The target is the FAD assembly factor SdhE from Xanthomonas campestris pv. campestris.

Target sequence: MEKEMDEDTLLKKLRWRCRRGMRELDQLFGRYLDRRWAQAPAAERAVFLQLLDCEDDKLWRWFMGYEACPDADNAALIADIRAMPA

Starting antibody Fv, numbered sequentially along each chain: VH: EVQLVQSGAEVKKPGESLKISCKGSGYTFTSYYIGWVRQMPGKGLEWMGMIYIGDSSTYYSEKFKVQVTISADKSISTAYLQWSSLKASDTAMYYCARGPGDRPLVLDYWGQGTLVTVSS VL: DIVMTQTPLSLSVTPGQPASISCRSSQSLLLFGLFVYLHWYLQKPGQSPQLLIYEVSNRDSGVPDRFSGSGSGTDFTLKISRVEAEDVGVYYCMQASYPPRTFGQGTKVEIK

All structures and binding effects described here are computed predictions, not measurements.

What do heavy-chain S57T and light-chain Y37S do to the starting antibody?

They probably make it a weaker binder, by prediction, so the start remains the running best. Light-chain Tyr37 hydrogen-bonds to target Glu24, which serine seems too short to reach. Heavy-chain Thr57 also loses the faint contact that Ser57 makes with target Arg61.

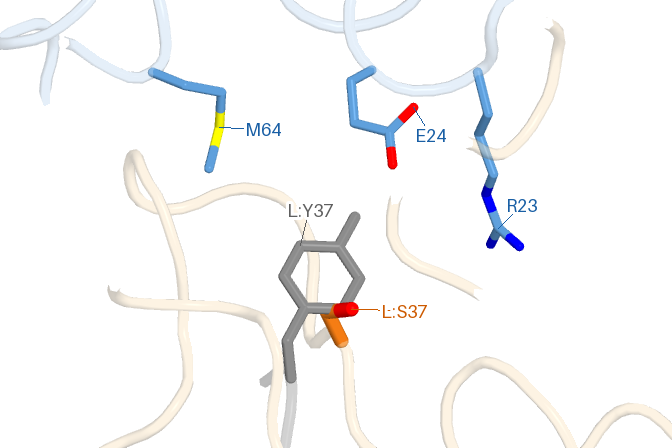
Light-chain Y37S, with the old side chain in gray, the new one in orange, and target Arg23, Glu24 and Met64 in blue. These views use one predicted model apiece and draw its polar contacts as dashes; only those that persist from model to model count as bonds in the text.

How does a design with heavy-chain Y52E and light-chain F35R fare?

It is expected to be a far weaker binder and is set aside. Light-chain Phe35 rests against target Glu24 and Gln27, while heavy-chain Tyr52 grazes target Asp57 and Arg61. Trading both rings for charges may spoil that packing, but the new complex cannot be modelled reliably.

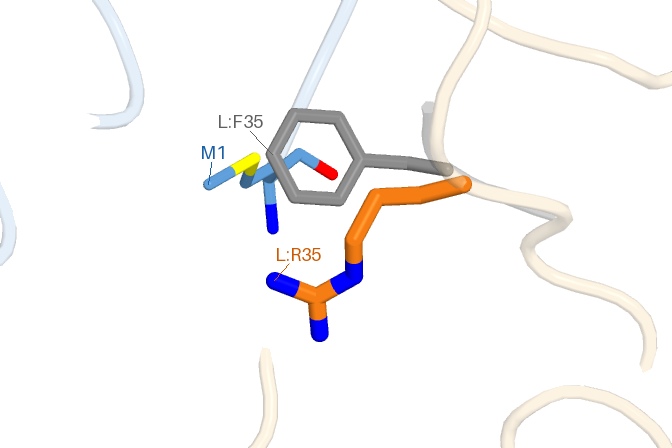
Light-chain F35R near target Met1, with the old binder overlaid on the new pose.

What follows from light-chain Y37L and P99S?

A much weaker binder is expected, with no dependable binding position. Light-chain Pro99 has no stable target contact to lose, whereas leucine cannot supply the hydrogen bond from Tyr37 to target Glu24. That makes Y37L the likelier cause, though removing a proline could also reshape its loop.

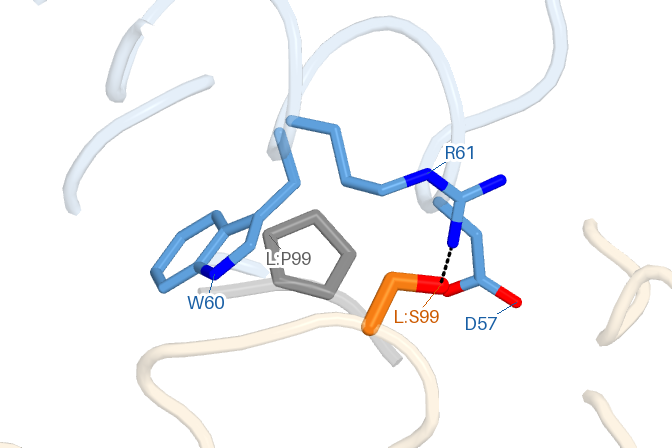
Light-chain P99S near target Asp57, Trp60 and Arg61, with the old binder overlaid on the new pose.

What if light-chain Y37F is paired with light-chain L31K?

This design is expected to be a far weaker binder, and its placement is uncertain. Phenylalanine keeps the ring but lacks the hydroxyl that bonds to target Glu24. Lysine puts a charge where light-chain Leu31 meets the nonpolar target Met64. Either could be responsible.

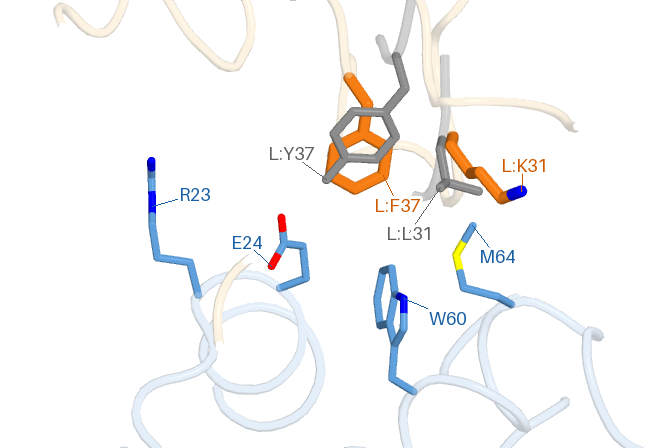
Light-chain Y37F and L31K with target Arg23, Glu24, Trp60 and Met64.

How do heavy-chain T58A and light-chain Y37L compare with the running best?

Together they are expected to give a much weaker binder, without a trustworthy model of the complex. Heavy-chain Thr58 makes no lasting target contact, so suspicion again falls on losing the bond between light-chain Tyr37 and target Glu24.

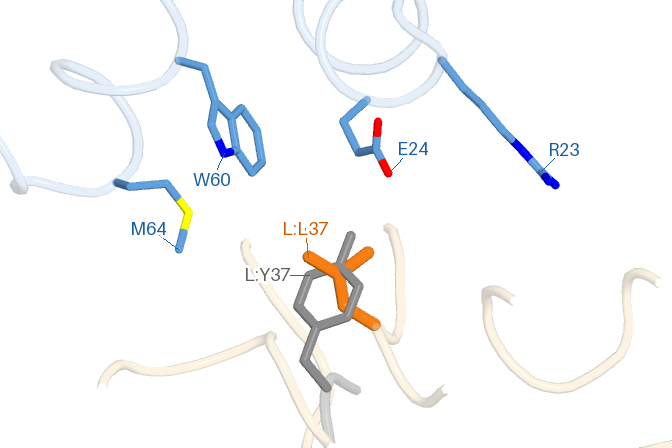
Light-chain Y37L with target Arg23, Glu24, Trp60 and Met64.

What is the effect of heavy-chain L105D with light-chain L30I?

The design is expected to be a weaker binder, and neither replacement is kept. Heavy-chain Leu105 lies against target Met64, while light-chain Leu30 has no steady partner. The new contacts are uncertain, but burying a charged aspartate beside methionine is plausibly costly.

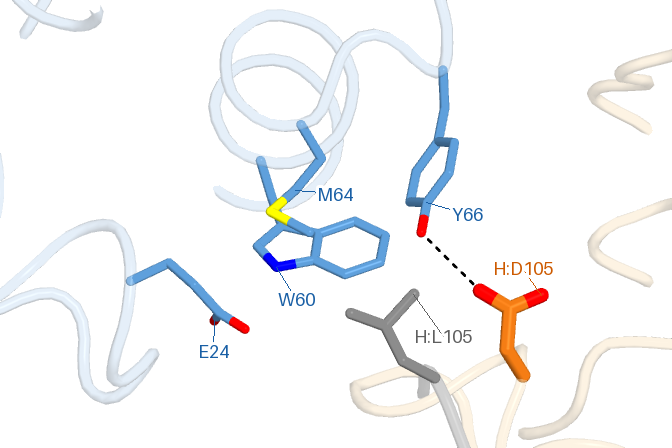
Heavy-chain L105D with target Glu24, Trp60, Met64 and Tyr66.

Where do heavy-chain S57Q and light-chain P99Y leave the antibody?

It is expected to bind about as well as before, so the start stays the running best. Light-chain Tyr99 gains packing against target Tyr66, and heavy-chain position 57 exchanges a glancing contact with target Arg61 for one with Glu67. Any gain may be offset as heavy-chain Asp55 nears the like-charged target Asp57 and light-chain Leu34 leaves target Gln27.

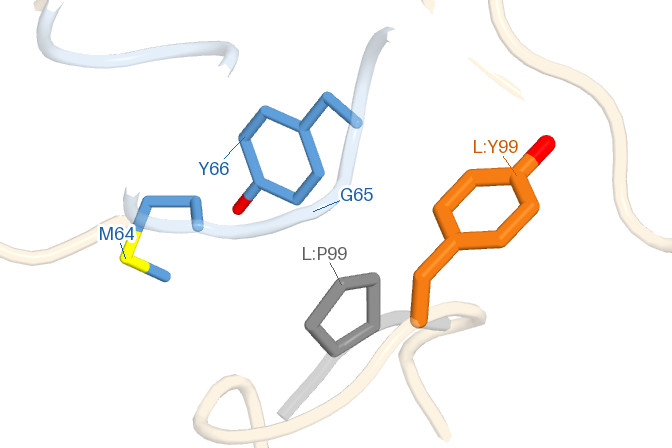
Light-chain P99Y with target Met64, Gly65 and Tyr66.

What happens with heavy-chain S57N and light-chain F32R?

A far weaker binder is expected, and no reliable arrangement emerges. Light-chain Phe32 nestles among target Leu28, Phe63, Met64 and Arg82, with a backbone hydrogen bond to Arg31. This largely nonpolar patch with positive edges seems ill suited to arginine, although the effect of S57N is not separated out.

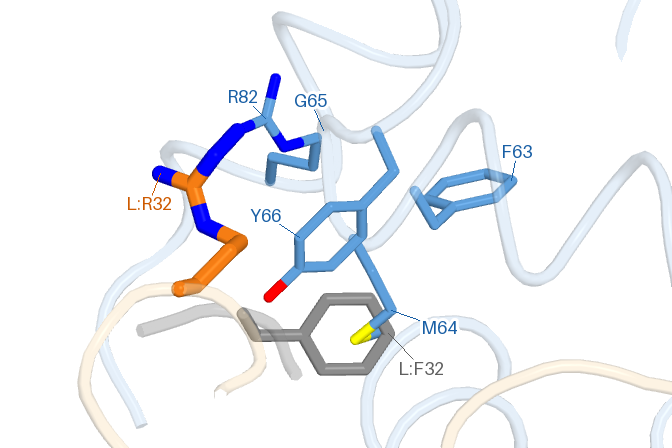
Light-chain F32R near target Phe63, Met64, Gly65, Tyr66 and Arg82, with the old binder overlaid on the new pose.

What does light-chain L34E do alone?

It is expected to produce a much weaker binder. Light-chain Leu34 leans on target Gln27 and Arg31. Glutamate might seem a natural partner for arginine, yet the complex no longer models convincingly, suggesting that this position relies on nonpolar contact with the carbon stems of those side chains.

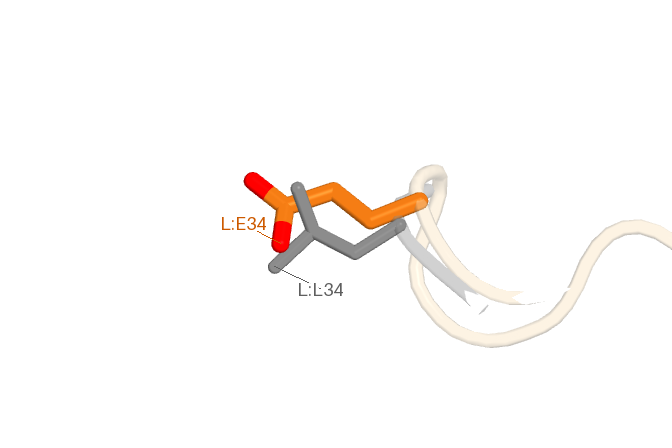
Light-chain L34E, with the old binder overlaid on the new pose and no target residue near enough to draw.

How does the antibody respond to heavy-chain Y33W and S57Y?

It is expected to be a far stronger binder, and this design becomes the running best. Both original residues only skim target Arg61. Now heavy-chain Trp33 packs against target Trp60 and Arg61, while heavy-chain Tyr57 lies against target Arg61 and Glu67 and hydrogen-bonds to the backbone of Tyr66. The larger side chains appear to fill unused space, but this comparison cannot divide the credit.

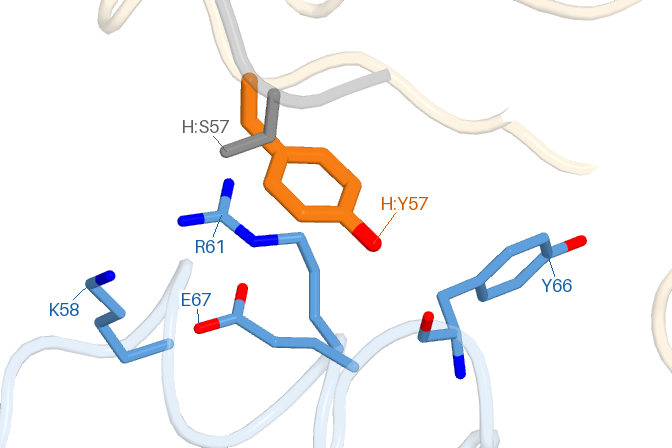
Heavy-chain S57Y with target Lys58, Arg61, Tyr66 and Glu67.

What does light-chain Y37S do by itself to this running best?

The result is expected to be a weaker binder, so Tyr37 stays. Serine gives up both the hydrogen bond and the packing with target Glu24, and heavy-chain Leu105 and light-chain Leu31 slip off target Met64. New heavy-chain contacts with target Met22, Arg23 and Glu24 apparently do not compensate.

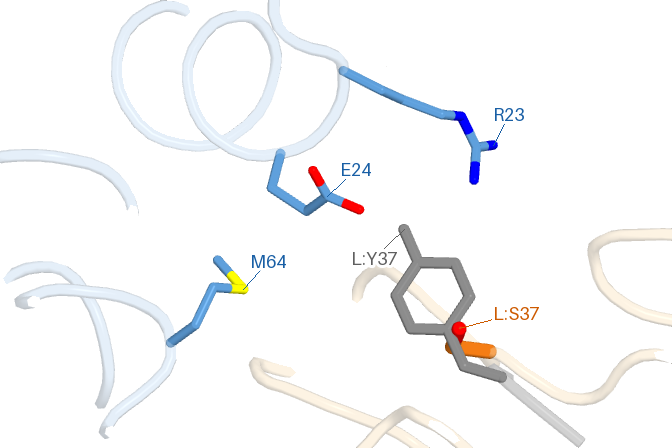
Light-chain Y37S with target Arg23, Glu24 and Met64.

What comes of combining light-chain F32E and F35T?

A far weaker binder is expected, one that cannot be placed with confidence. In the running best, light-chain Phe32 contacts target Leu28, Met64 and Arg82, and light-chain Phe35 covers target Arg23, Glu24 and Gln27. Smaller, polar side chains probably cannot replace those broad ring surfaces.

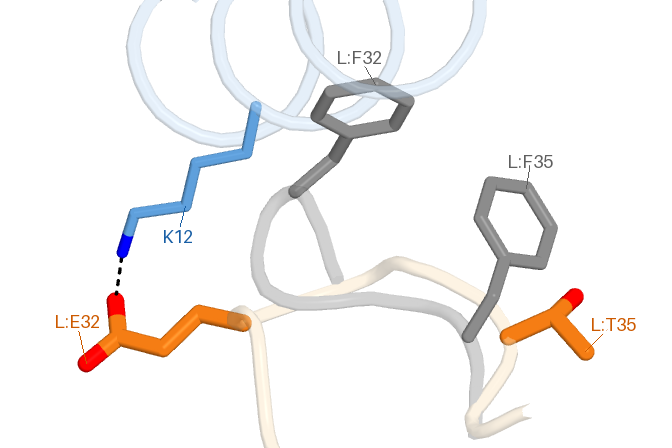
Light-chain F32E and F35T near target Lys12, with the old binder overlaid on the new pose.

How do heavy-chain P104V and light-chain G33L affect binding?

The design is expected to be a weaker binder and is dropped. Valine keeps proline's contact with target Trp60 and adds Tyr66, while leucine reaches target Pro85 where glycine only brushes Ala86. However, heavy-chain Trp33 loses target Trp60 and Arg61, and heavy-chain Tyr52 loses target Asp57. The local gains may come at the expense of the wider fit.

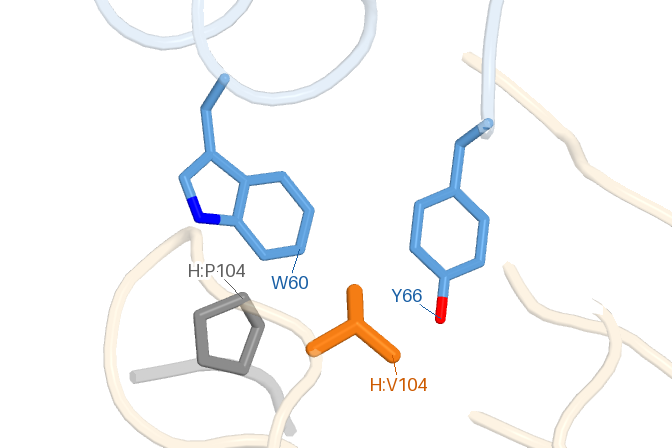
Heavy-chain P104V with target Trp60 and Tyr66.

What about the single replacement light-chain F32W?

It is expected to make a weaker binder. Tryptophan retains the contacts of Phe32 and adds target Glu24 and Phe63, but heavy-chain Trp33 comes away from target Trp60. The larger ring may shift the antibody, though the contacts do not clearly explain the result.

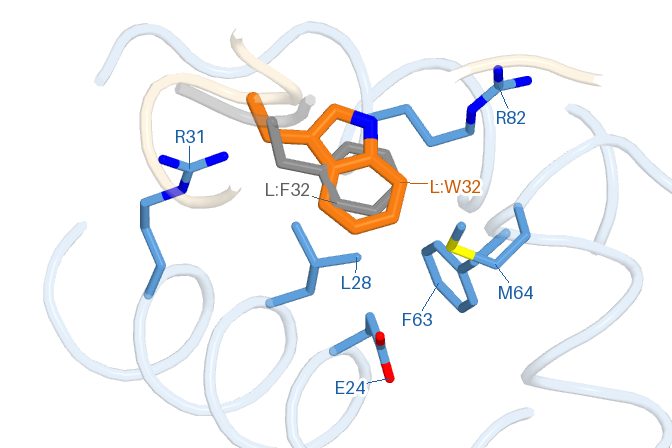
Light-chain F32W with target Glu24, Leu28, Arg31, Phe63, Met64 and Arg82.

How does heavy-chain M50V fare alongside light-chain P99I?

A weaker binder is expected, leaving the running best unchanged. Heavy-chain Met50 presses on target Tyr66, which the shorter valine hardly reaches. Light-chain Ile99 keeps proline's contacts with target Gly65 and Tyr66, but heavy-chain Leu105 and light-chain Leu31 lose target Met64. Looser packing here is a plausible cause.

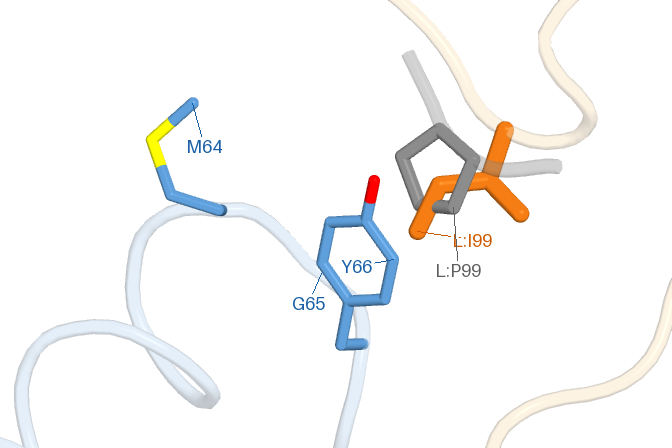
Light-chain P99I with target Met64, Gly65 and Tyr66.

What if light-chain F32W comes with light-chain R101V?

This design is expected to be about as strong a binder as the running best and is not adopted. Light-chain Trp32 makes the same contacts as when introduced alone, and valine, like arginine, only grazes target Tyr66. R101V seems to offset the cost of F32W, for reasons its own contacts do not reveal.

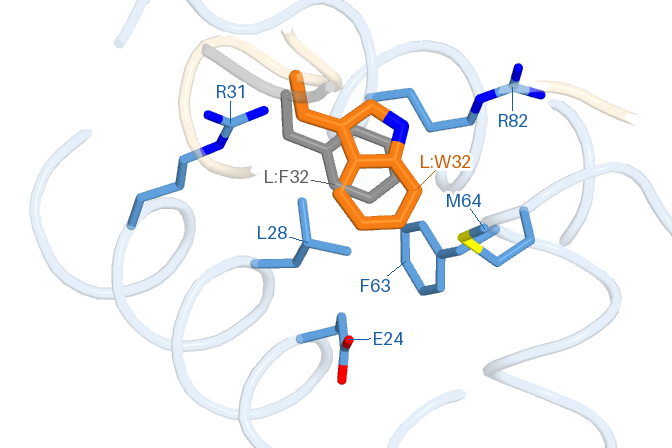
Light-chain F32W among target Glu24, Leu28, Arg31, Phe63, Met64 and Arg82.

What does heavy-chain W33Y, a return to the starting residue, do?

It is expected to yield a stronger binder, which becomes the running best. Heavy-chain Tyr33 keeps the packing on target Trp60 and hydrogen-bonds to Arg61, while light-chain Arg101 gains a hydrogen bond to target Tyr66. This design differs from the start only by heavy-chain S57Y, so that replacement accounts for the large predicted gain.

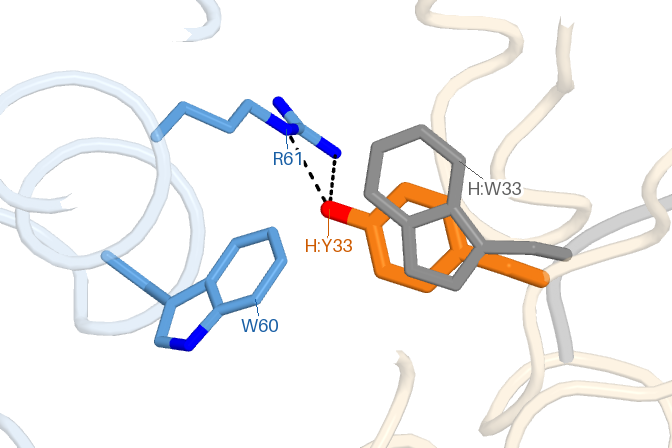
Heavy-chain W33Y with target Trp60 and Arg61.

What results from heavy-chain L105T and V106I?

The design is expected to be a slightly stronger binder, and both replacements are kept. Heavy-chain Leu105 packs against target Trp60, Met64 and Tyr66, whereas threonine only brushes Trp60 and Met64. Position 106 has no steady target contact before or after. Heavy-chain Pro104 gains target Met22 and light-chain Phe32 gains target Phe63, so the benefit may be indirect, and neither replacement can claim it alone.

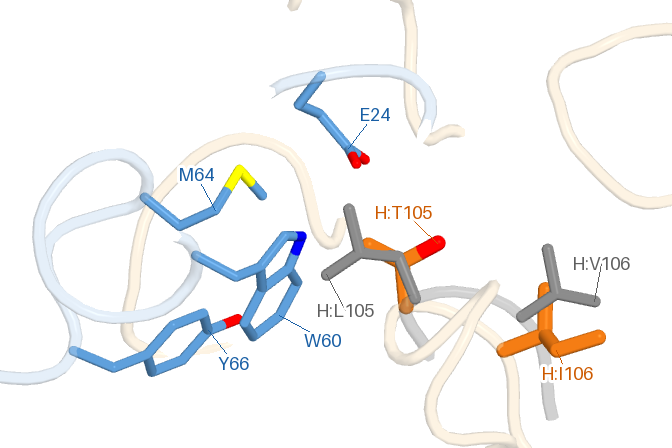
Heavy-chain L105T and V106I with target Glu24, Trp60, Met64 and Tyr66.

The best design overall carries heavy-chain S57Y, L105T and V106I. It has a confidently modelled interface and is expected to be a far stronger binder than the start.

Final sequence: VH: EVQLVQSGAEVKKPGESLKISCKGSGYTFTSYYIGWVRQMPGKGLEWMGMIYIGDSYTYYSEKFKVQVTISADKSISTAYLQWSSLKASDTAMYYCARGPGDRPTILDYWGQGTLVTVSS VL: DIVMTQTPLSLSVTPGQPASISCRSSQSLLLFGLFVYLHWYLQKPGQSPQLLIYEVSNRDSGVPDRFSGSGSGTDFTLKISRVEAEDVGVYYCMQASYPPRTFGQGTKVEIK

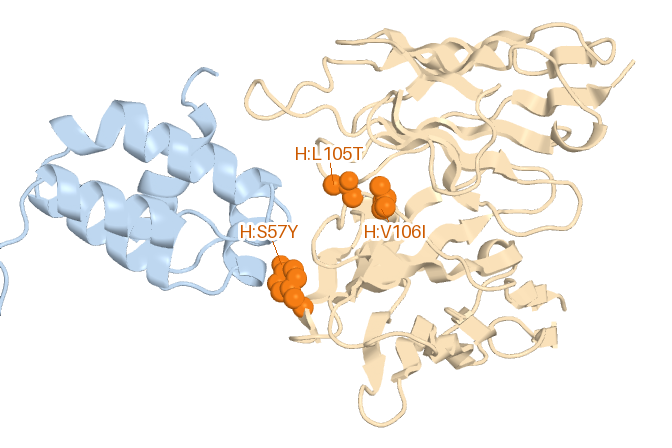
The whole final complex, with the target in pale blue, the binder in pale orange, and side chains that differ from the start as orange spheres.

On the heavy chain, the predictions favor Tyr57 above all, its ring against target Arg61 and Glu67 and a hydrogen bond reaching the Tyr66 backbone. Target Arg61 also takes a hydrogen bond from heavy-chain Tyr33, preferred there to tryptophan, and a salt bridge from heavy-chain Asp55. Heavy-chain Met50 and Tyr59 cover target Tyr66, and heavy-chain Pro104 fits against target Met22 and Trp60.

On the light chain, they favor the starting residues: Tyr37 to bond with target Glu24, Phe32 in the patch around target Leu28, Phe63 and Met64, and nonpolar Leu31, Leu34 and Phe35 alongside. Light-chain Glu55 pairs with target Arg23.

The predictions disfavor removing light-chain Tyr37 or placing charges at light-chain positions 31, 32, 34 and 35 or heavy-chain position 105, although of those charges only L34E is tested alone. Extra bulk is also disfavored where it seems to displace existing contacts.